Researcher: How does a binder grip a site where greasy side chains sit beside an acidic glutamate and a strand's exposed backbone? The target is a nuclear transport factor 2 family protein from Sphingomonadales, and the binder is a nanobody, numbered sequentially along its chain.

Target: MGRQETALMVLGEIKTGAIDPARFEPDGIWWSNAGFSLSIAEFNGLLGLLHEQTEAGIAVTPGRVLEVDDTVVIEATSHAMLRNGTRYDNRYAFLFRFEDEVLSEVREYSDTAHVFQTFDLQT

Starting nanobody: QVQLVESGGGLVQAGDSLRLSCAASGRSRWIGEMAWFRQAPGKEREFVAAIRWLSDATYYADSVRGRFTISKDNAKNTVNLRMNSLKSEDTAIYYCAAADLGTSRIRVGPSEYDYWGQGTQVTVSS

Here is the predicted structure of the unmutated complex.
Amino acid sequence: MGRQETALMVLGEIKTGAIDPARFEPDGIWWSNAGFSLSIAEFNGLLGLLHEQTEAGIAVTPGRVLEVDDTVVIEATSHAMLRNGTRYDNRYAFLFRFEDEVLSEVREYSDTAHVFQTFDLQT
Amino acid sequence: QVQLVESGGGLVQAGDSLRLSCAASGRSRWIGEMAWFRQAPGKEREFVAAIRWLSDATYYADSVRGRFTISKDNAKNTVNLRMNSLKSEDTAIYYCAAADLGTSRIRVGPSEYDYWGQGTQVTVSS
Repeated sequence: MGRQETALMVLGEIKTGAIDPARFEPDGIWWSNAGFSLSIAEFNGLLGLLHEQTEAGIAVTPGRVLEVDDTVVIEATSHAMLRNGTRYDNRYAFLFRFEDEVLSEVREYSDTAHVFQTFDLQT
Repeated sequence: QVQLVESGGGLVQAGDSLRLSCAASGRSRWIGEMAWFRQAPGKEREFVAAIRWLSDATYYADSVRGRFTISKDNAKNTVNLRMNSLKSEDTAIYYCAAADLGTSRIRVGPSEYDYWGQGTQVTVSS
């Protein structure tokens, strides 16, 4: 499976509420411009908490895909309806860094104000 | 702003068990880690135990490993420290601490924590 295909599969898995940790190195990380850097186990914990607040998961739609050296860059948008009746619509740039064919890091750039205004992690 | 309130301290005999609790309230962006520190008279505040909120991973100082257990209760937004086989050298003020979601590595330095309780005294007599 090629690097771009792997990156696109990771984005598709977000809607399910968990990404497959086997796609990552054991010490792989997910970084966000929201100010955190998480192990993949912790990212799945966070994603699960967000997923529980949605009716049907966060659907990520990929746009432009670029690849340079060991990095795949994907522009994307997302959409979800929350159980409390609000909408979540975000915009992203994702940088997927590979060691050979295995992910070592994902860097997520998004509208973080929208994330914090929409989701609640303290219930 | 996050408020941390400790409870459960007291005077016990060596060999006894004690349970500390820390209740978190108030808004933060997202809590990533909660920990216990302690400070004995004349000493620096030292790391005791931590729990990563999203993964439930736990970490212990060598001096307490096997005797102390940190745990959390998501529904009550609390972290607990069960202290077994207490020794006189465990006598200290115990502080609850919390940090906003951040780095993926454990935080053992006091300066890495954003919120602190006022502390609860634990005294272990021989």

Modeller: It has to cover hydrophobic surface while satisfying the polar groups. All structures and outcomes here are computed, not measured.

Researcher: Each round mutates the incumbent, the best nanobody so far. First is R29F+R52N+L54Q+L101F. In CDR1, Arg29 rests on target Phe116. In CDR2, Arg52 forms a salt bridge with target Glu42, and Leu54 contacts target Leu38, Glu42 and Leu46. CDR3's Leu101 meets target Phe36 and Leu38. What happens?

Modeller: The calculation strongly disfavors it and finds no reliable pose. Losing a charge pair while making a hydrophobic contact polar may be too costly.

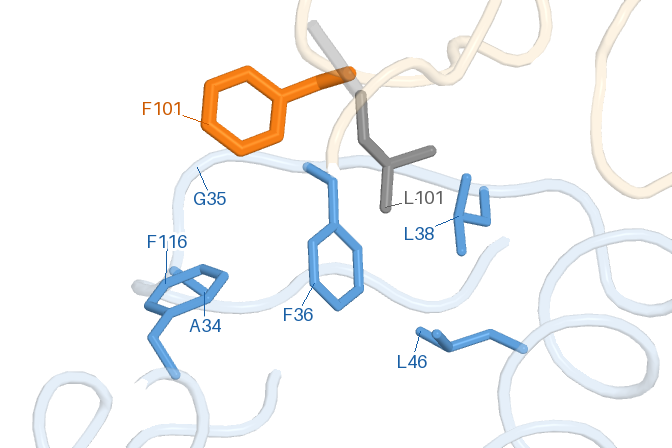
L101F, laid onto the earlier pose, near target Phe36 and Leu38, with old side chains gray, new ones orange and target residues blue. Throughout, dashed lines are the polar contacts of just the one model drawn; the text counts only contacts that most of the models share.

Researcher: Next is G26N+R27Y+G102Y+S104T. Gly26 and Arg27 graze the target around Gln122. Gly102 and Ser104 form backbone hydrogen bonds with target Ser37, and Ser104 also touches target Leu38.

Modeller: It is predicted to be highly deleterious, with no dependable placement. Bulkier residues might disturb the close backbone pairing.

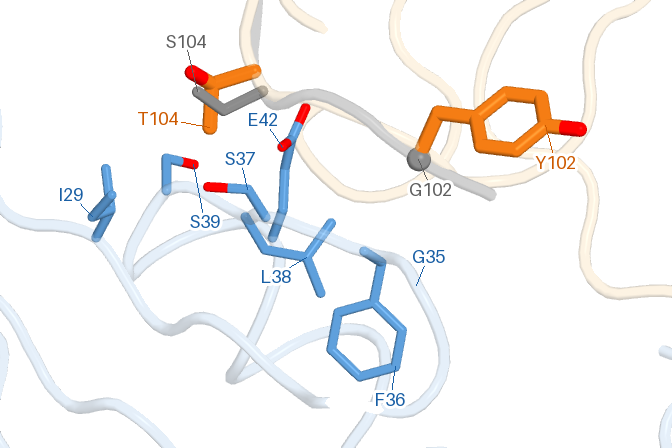
S104T and G102Y near target Phe36, Ser37 and Leu38.

Researcher: What about R52G+G102R, at the Glu42 salt bridge and the Ser37 backbone pairing?

Modeller: That is heavily disfavored, and the pose is uncertain. Arginine in CDR3 probably cannot replace the one removed from CDR2.

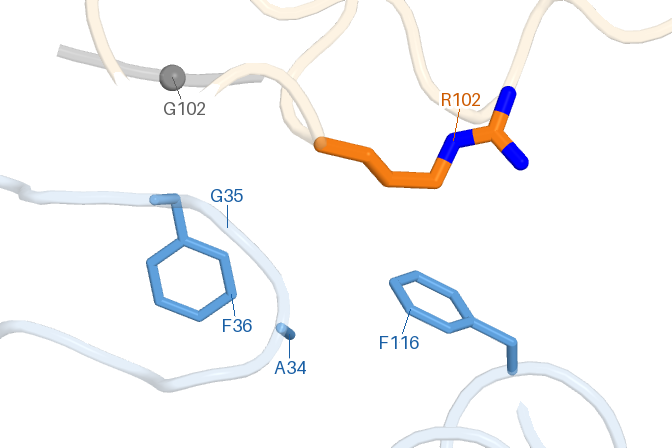
G102R, laid onto the earlier pose, near target Gly35 and Phe36.

Researcher: And R29I+T103Q? Arg29 lies against target Phe116, while Thr103 only brushes target Ser37.

Modeller: It is predicted to be deleterious. Ile29 reaches target Leu46, Leu49, Leu121 and Thr123, and pairs with Leu121's backbone; Gln103 remains marginal. These added contacts do not explain the decline.

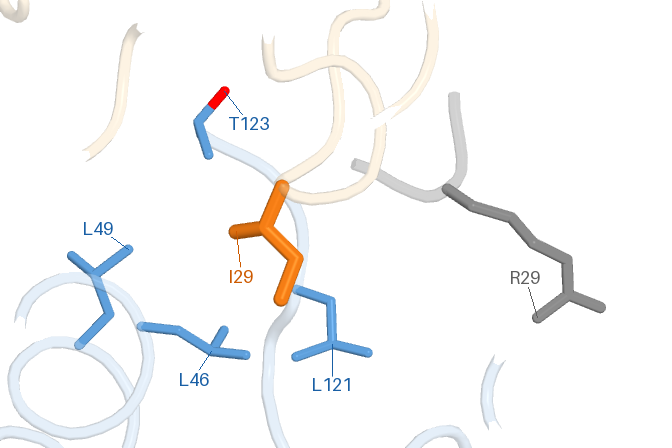
R29I near target Leu46, Leu49, Leu121 and Thr123, with the old binder laid onto the new pose.

Researcher: R29G+T103D changes those same positions, facing Phe116 and Ser37.

Modeller: The calculation strongly favors it, making it the incumbent. Asp103 sits against target Ser37 and hydrogen-bonds to its backbone, while Gly29 merely skims target Gln122. Binder Trp30 gains a hydrogen bond to target Phe119's backbone, though binder Leu101 leaves Leu38. Glycine may let CDR1 settle and aspartate may suit the strand edge, but their contributions cannot be separated.

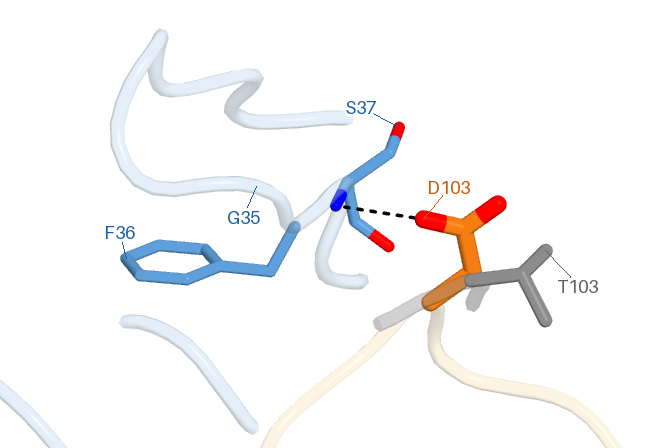
T103D beside target Gly35, Phe36 and Ser37.

Researcher: Now W30I+E33Q+E112D+Y113F. Besides that hydrogen bond, Trp30 contacts target Phe36, Leu46, Leu50, Val115, Phe116 and Leu121. The others have no persistent target contact.

Modeller: This is predicted to be beneficial and is carried forward, along with Gly29 and Asp103. Ile30 keeps Phe36, Phe116 and Leu121, and the other new residues stay off the interface. Binder Leu101 regains Leu38, Gly102 pairs with Ser37 again, and Leu54 trades Leu38 for target Gly45. A smaller hydrophobe may seat the loops better, although the noncontacting mutations could matter too.

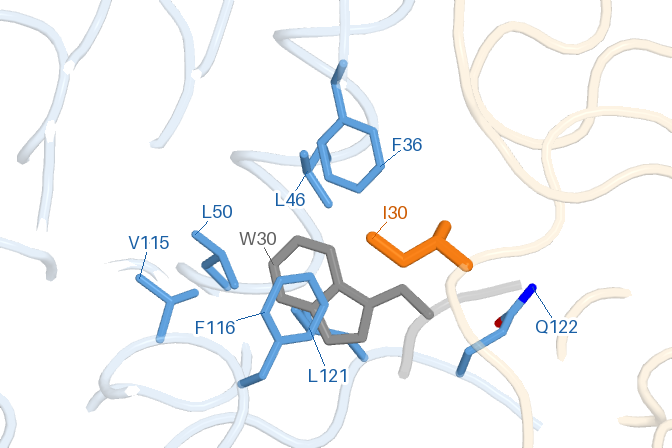
W30I among target Phe36, Leu46, Phe116 and Leu121.

Researcher: How does I31T+R52K fare? Ile31 hardly reaches target Thr123; Arg52 lies along Glu42, forming its salt bridge.

Modeller: It is predicted to be severely deleterious. Thr31 hydrogen-bonds to Thr123 and Lys52 keeps the bridge, but binder Ser55 loses its hydrogen bond to Glu42, and Ser104 its bond to target Ser39's backbone. Arginine's broad, flat end may support this polar network better than lysine's tip.

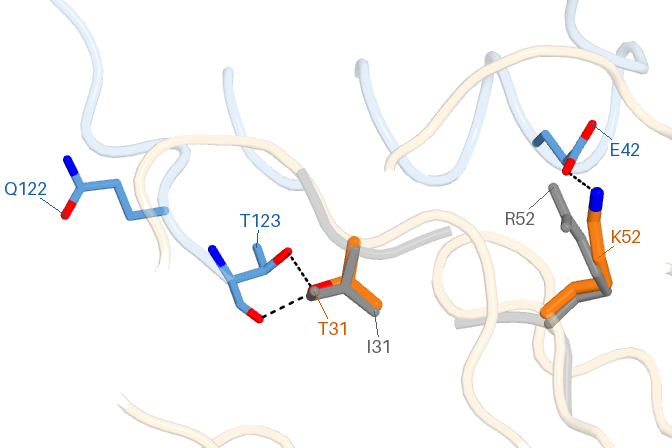
I31T and R52K with target Glu42, Gln122 and Thr123.

Researcher: Consider I31L+R52L+G102S+D103E. Ile31 skims Thr123, Arg52 bridges to Glu42, and Gly102 and Asp103 meet Ser37.

Modeller: The calculation sharply disfavors it, leaving the pose unresolved. Leucine cannot complement Glu42's charge, which is one plausible cause.

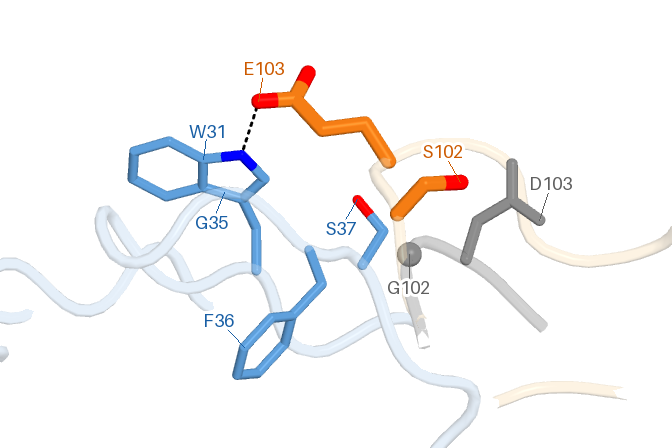
G102S and D103E near target Gly35, Phe36 and Ser37.

Researcher: Then S28N+I30K+L54F+S104D. Ser28 grazes target Gln122 and Thr123, Ile30 occupies the Phe36 patch, and Leu54 covers target Glu42, Gly45 and Leu46. Ser104 now also hydrogen-bonds to Glu42 and Ser39's backbone.

Modeller: A large deleterious effect is predicted, without a trustworthy pose. Lysine among hydrophobes and aspartate beside glutamate are both likely liabilities.

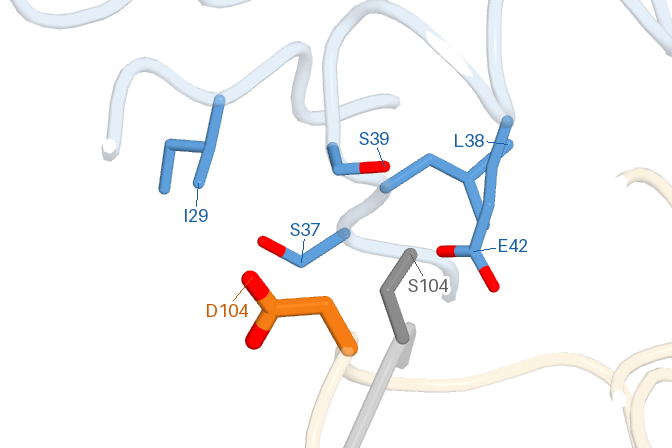
S104D near target Ser37, Ser39 and Glu42.

Researcher: What of G26A+L101Y? Gly26 is just within reach of target Thr123, and Leu101 nestles against Phe36 and Leu38.

Modeller: It is strongly disfavored. Neither new residue keeps a stable target contact, and binder Ile30 loses Phe36. Tyrosine may be too large or polar for leucine's place.

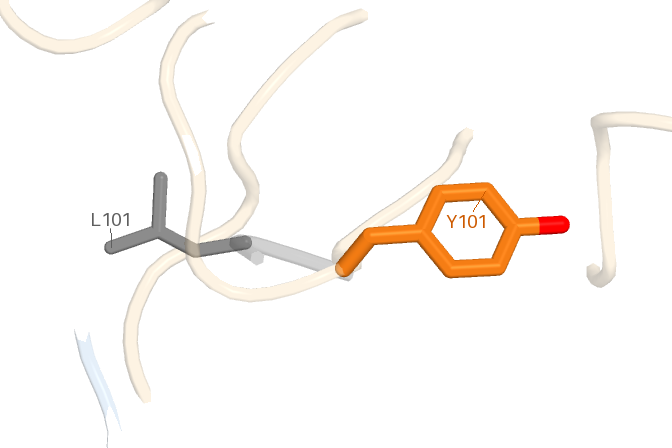
L101Y, with the old binder laid onto the new pose and no target residue close enough to draw.

Researcher: Next, S28E+S55I+G102V+D103N. Ser28 lies at the fringe, Ser55 hydrogen-bonds to Glu42, and Gly102 and Asp103 sit along Ser37.

Modeller: This is predicted to be very deleterious, and no convincing complex emerges. Isoleucine lacks serine's hydroxyl, and branched valine may strain the CDR3 backbone.

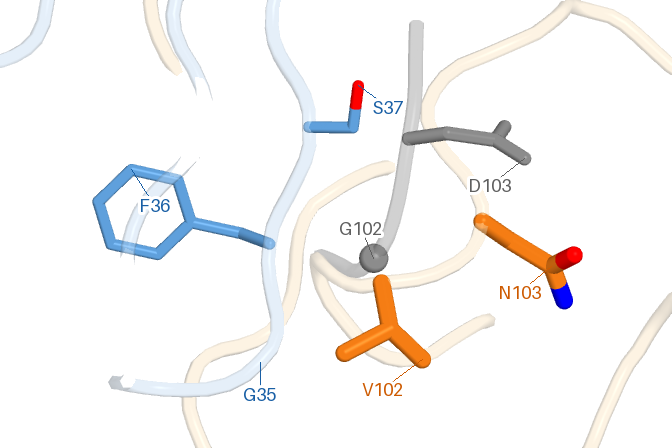
G102V and D103N near target Gly35, Phe36 and Ser37.

Researcher: And G26Y+R52N+L54V+L101F? Gly26 brushes Thr123, Arg52 pairs with Glu42, Leu54 lies on that residue's helix, and Leu101 touches Phe36 and Leu38.

Modeller: The calculation disfavors it by a wide margin and cannot place it reliably. As in the first round, removing the salt bridge while reshaping both leucines probably leaves too little anchorage.

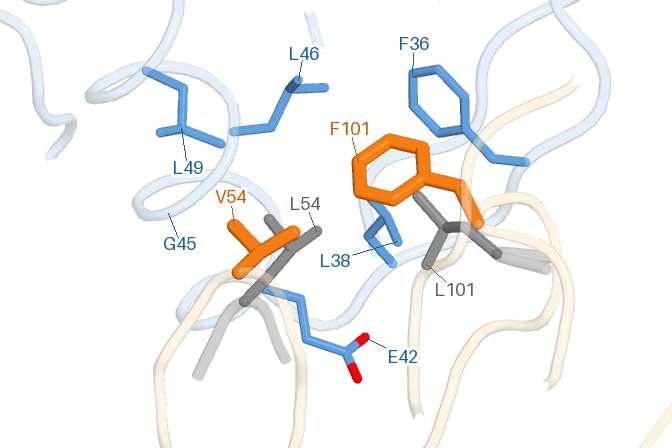
L54V and L101F near target Phe36, Leu38, Glu42 and Leu46.

Researcher: I31T+L54T+L101S+G102A alters the light Thr123 contact, those same leucines and the glycine paired with Ser37.

Modeller: It is predicted to be highly deleterious, with an uncertain pose. Small polar replacements for the leucines would likely leave the target's hydrophobic surface poorly covered.

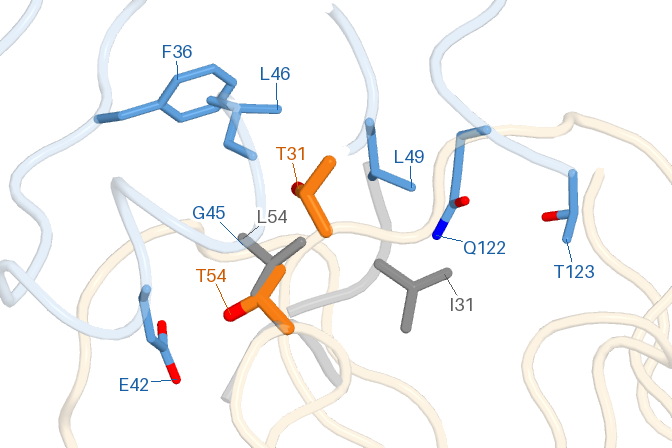
L54T and I31T, laid onto the earlier pose, near target Glu42, Leu46 and Thr123.

Researcher: How about S28D+D103W? Ser28 skims Gln122 and Thr123, and Asp103 rests on Ser37.

Modeller: The pair is heavily disfavored. Asp28 only grazes Gln122, and Trp103 scarcely meets Ser37. Binder Ile30 loses Phe36 and Ser55 its Glu42 hydrogen bond, suggesting a shift across the interface.

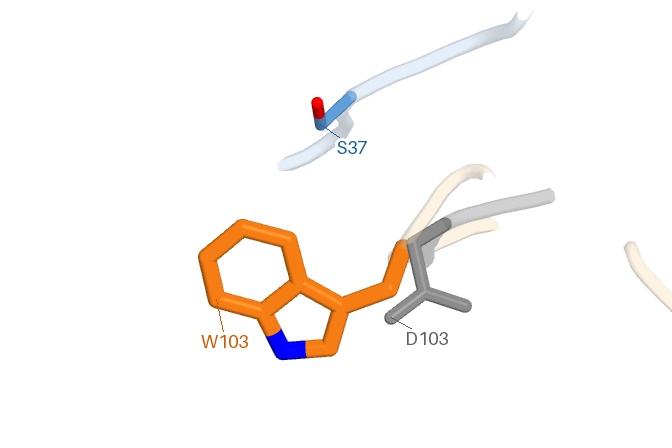
D103W beside target Ser37.

Researcher: Take R27G+G29F+S55N+G102N. Arg27 has no lasting contact, Gly29 brushes Gln122, Ser55 hydrogen-bonds to Glu42, and Gly102 pairs with Ser37.

Modeller: The predicted effect is strongly deleterious. Gly27 and Phe29 only skim Gln122 and Thr123. Asn102 preserves the backbone pairing, so glycine is not essential for that bond. Asn55 touches Glu42 without hydrogen-bonding, which may account for part of the loss.

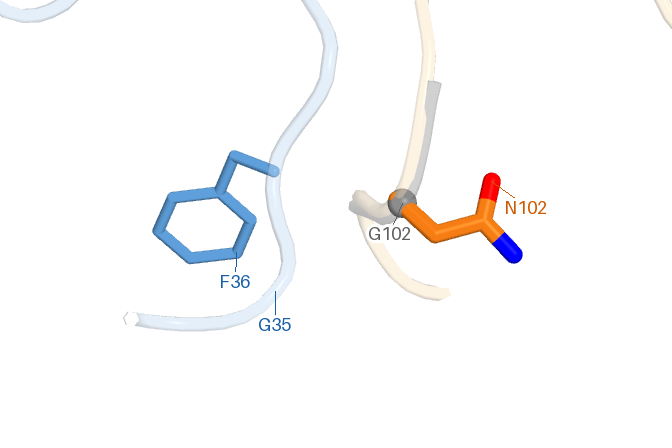
G102N near target Gly35 and Phe36.

Researcher: What does I30L+S104N do? Ile30 contacts Phe36, Phe116 and Leu121; Ser104 lies along Ser37, Leu38, Ser39 and Glu42.

Modeller: It is disfavored by the calculation. Leu30 loses Phe116. Asn104 keeps Ser37 and Leu38 but drops the hydrogen bonds to Ser39 and Glu42, and binder Ser55's bond to Glu42 goes too. Precise shape seems to matter even between chemically similar residues.

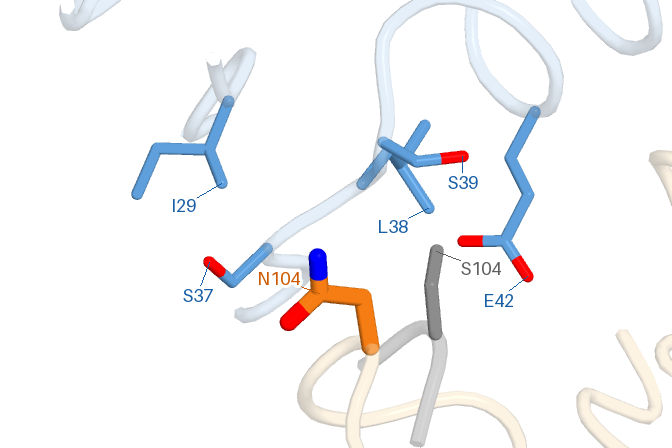
S104N near target Ser37, Leu38, Ser39 and Glu42.

Researcher: And L54Y+S104H? Leu54 covers Glu42, Gly45 and Leu46, and Ser104 links the target's strand to Glu42.

Modeller: It is predicted to be severely deleterious. Tyr54 retains only Gly45 and Leu46. His104 still pairs with Ser37 and touches Leu38 and the target's Ile29, but neither new residue reaches Glu42. Ser55's hydrogen bond also disappears, so the rings probably disrupt the network around that glutamate.

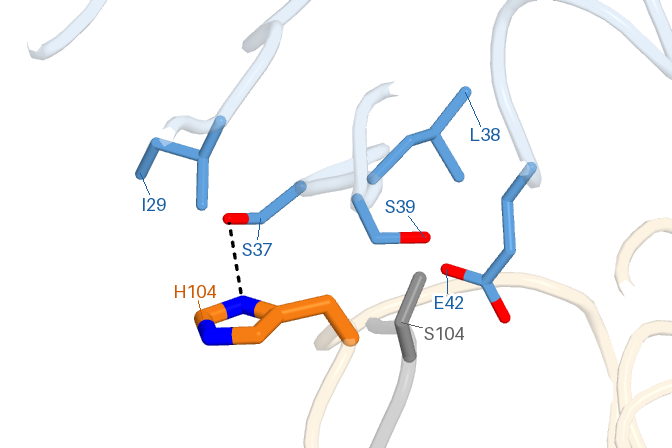
S104H near target Ile29, Ser37, Leu38 and Glu42.

Researcher: Now R27S+G29L+I30V+S55N. Arg27 lacks a regular partner, Gly29 grazes Gln122, Ile30 sits in the hydrophobic patch, and Ser55 bonds to Glu42.

Modeller: The calculation strongly disfavors it and yields no credible pose. Valine may underfill the patch, while asparagine may again miss the hydrogen bond.

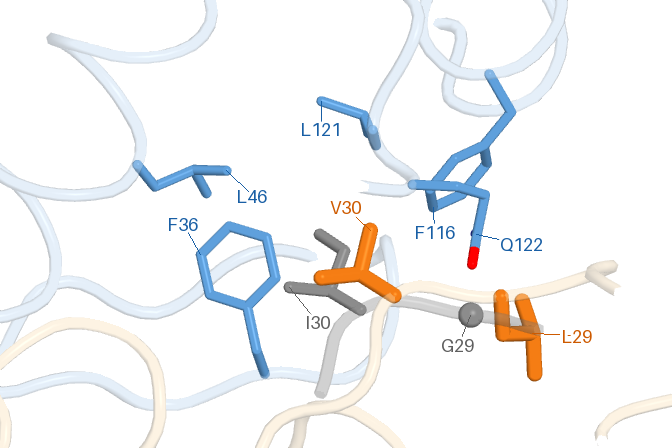
I30V and G29L near target Phe36, Phe116, Leu121 and Gln122.

Researcher: Which design is best overall?

Modeller: The incumbent from round six, carrying R29G+W30I+E33Q+T103D+E112D+Y113F. It is strongly favored over the start, and its interface is predicted with confidence.

Final nanobody: QVQLVESGGGLVQAGDSLRLSCAASGRSGIIGQMAWFRQAPGKEREFVAAIRWLSDATYYADSVRGRFTISKDNAKNTVNLRMNSLKSEDTAIYYCAAADLGDSRIRVGPSDFDYWGQGTQVTVSS

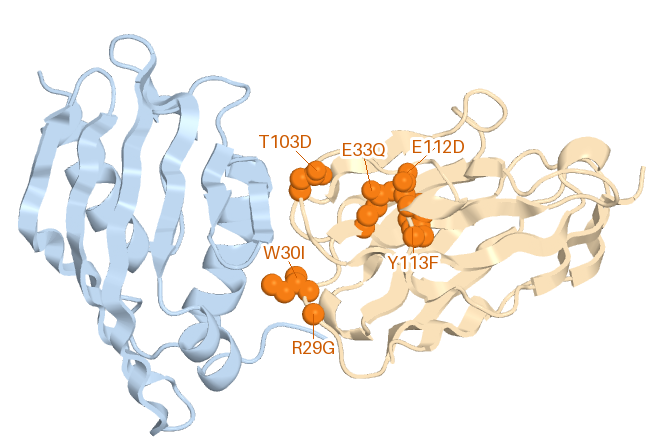
The whole final complex, with the target pale blue, the binder pale orange and side chains differing from the start as orange spheres.

Researcher: So what does this target want from a binder?

Modeller: The predictions favor aliphatic side chains on its hydrophobic surface: binder Ile30 against target Phe36, Phe116 and Leu121, Leu101 against Phe36 and Leu38, and Leu54 against Gly45 and Leu46. Around target Glu42, they favor the binder's Arg52 for charge, with Ser55 and Ser104 as small hydrogen-bond donors. Along target Ser37, they favor backbone pairing through Gly102 and Ser104, with Asp103 between them. Glycine also appears to suit binder position 29.

Mutations always came in groups, so each preference is an inference. Still, the predictions argue against replacing Arg52, enlarging residues along the strand, putting rings or polar groups in place of the leucines, and gaining peripheral contacts at the expense of the Glu42 network.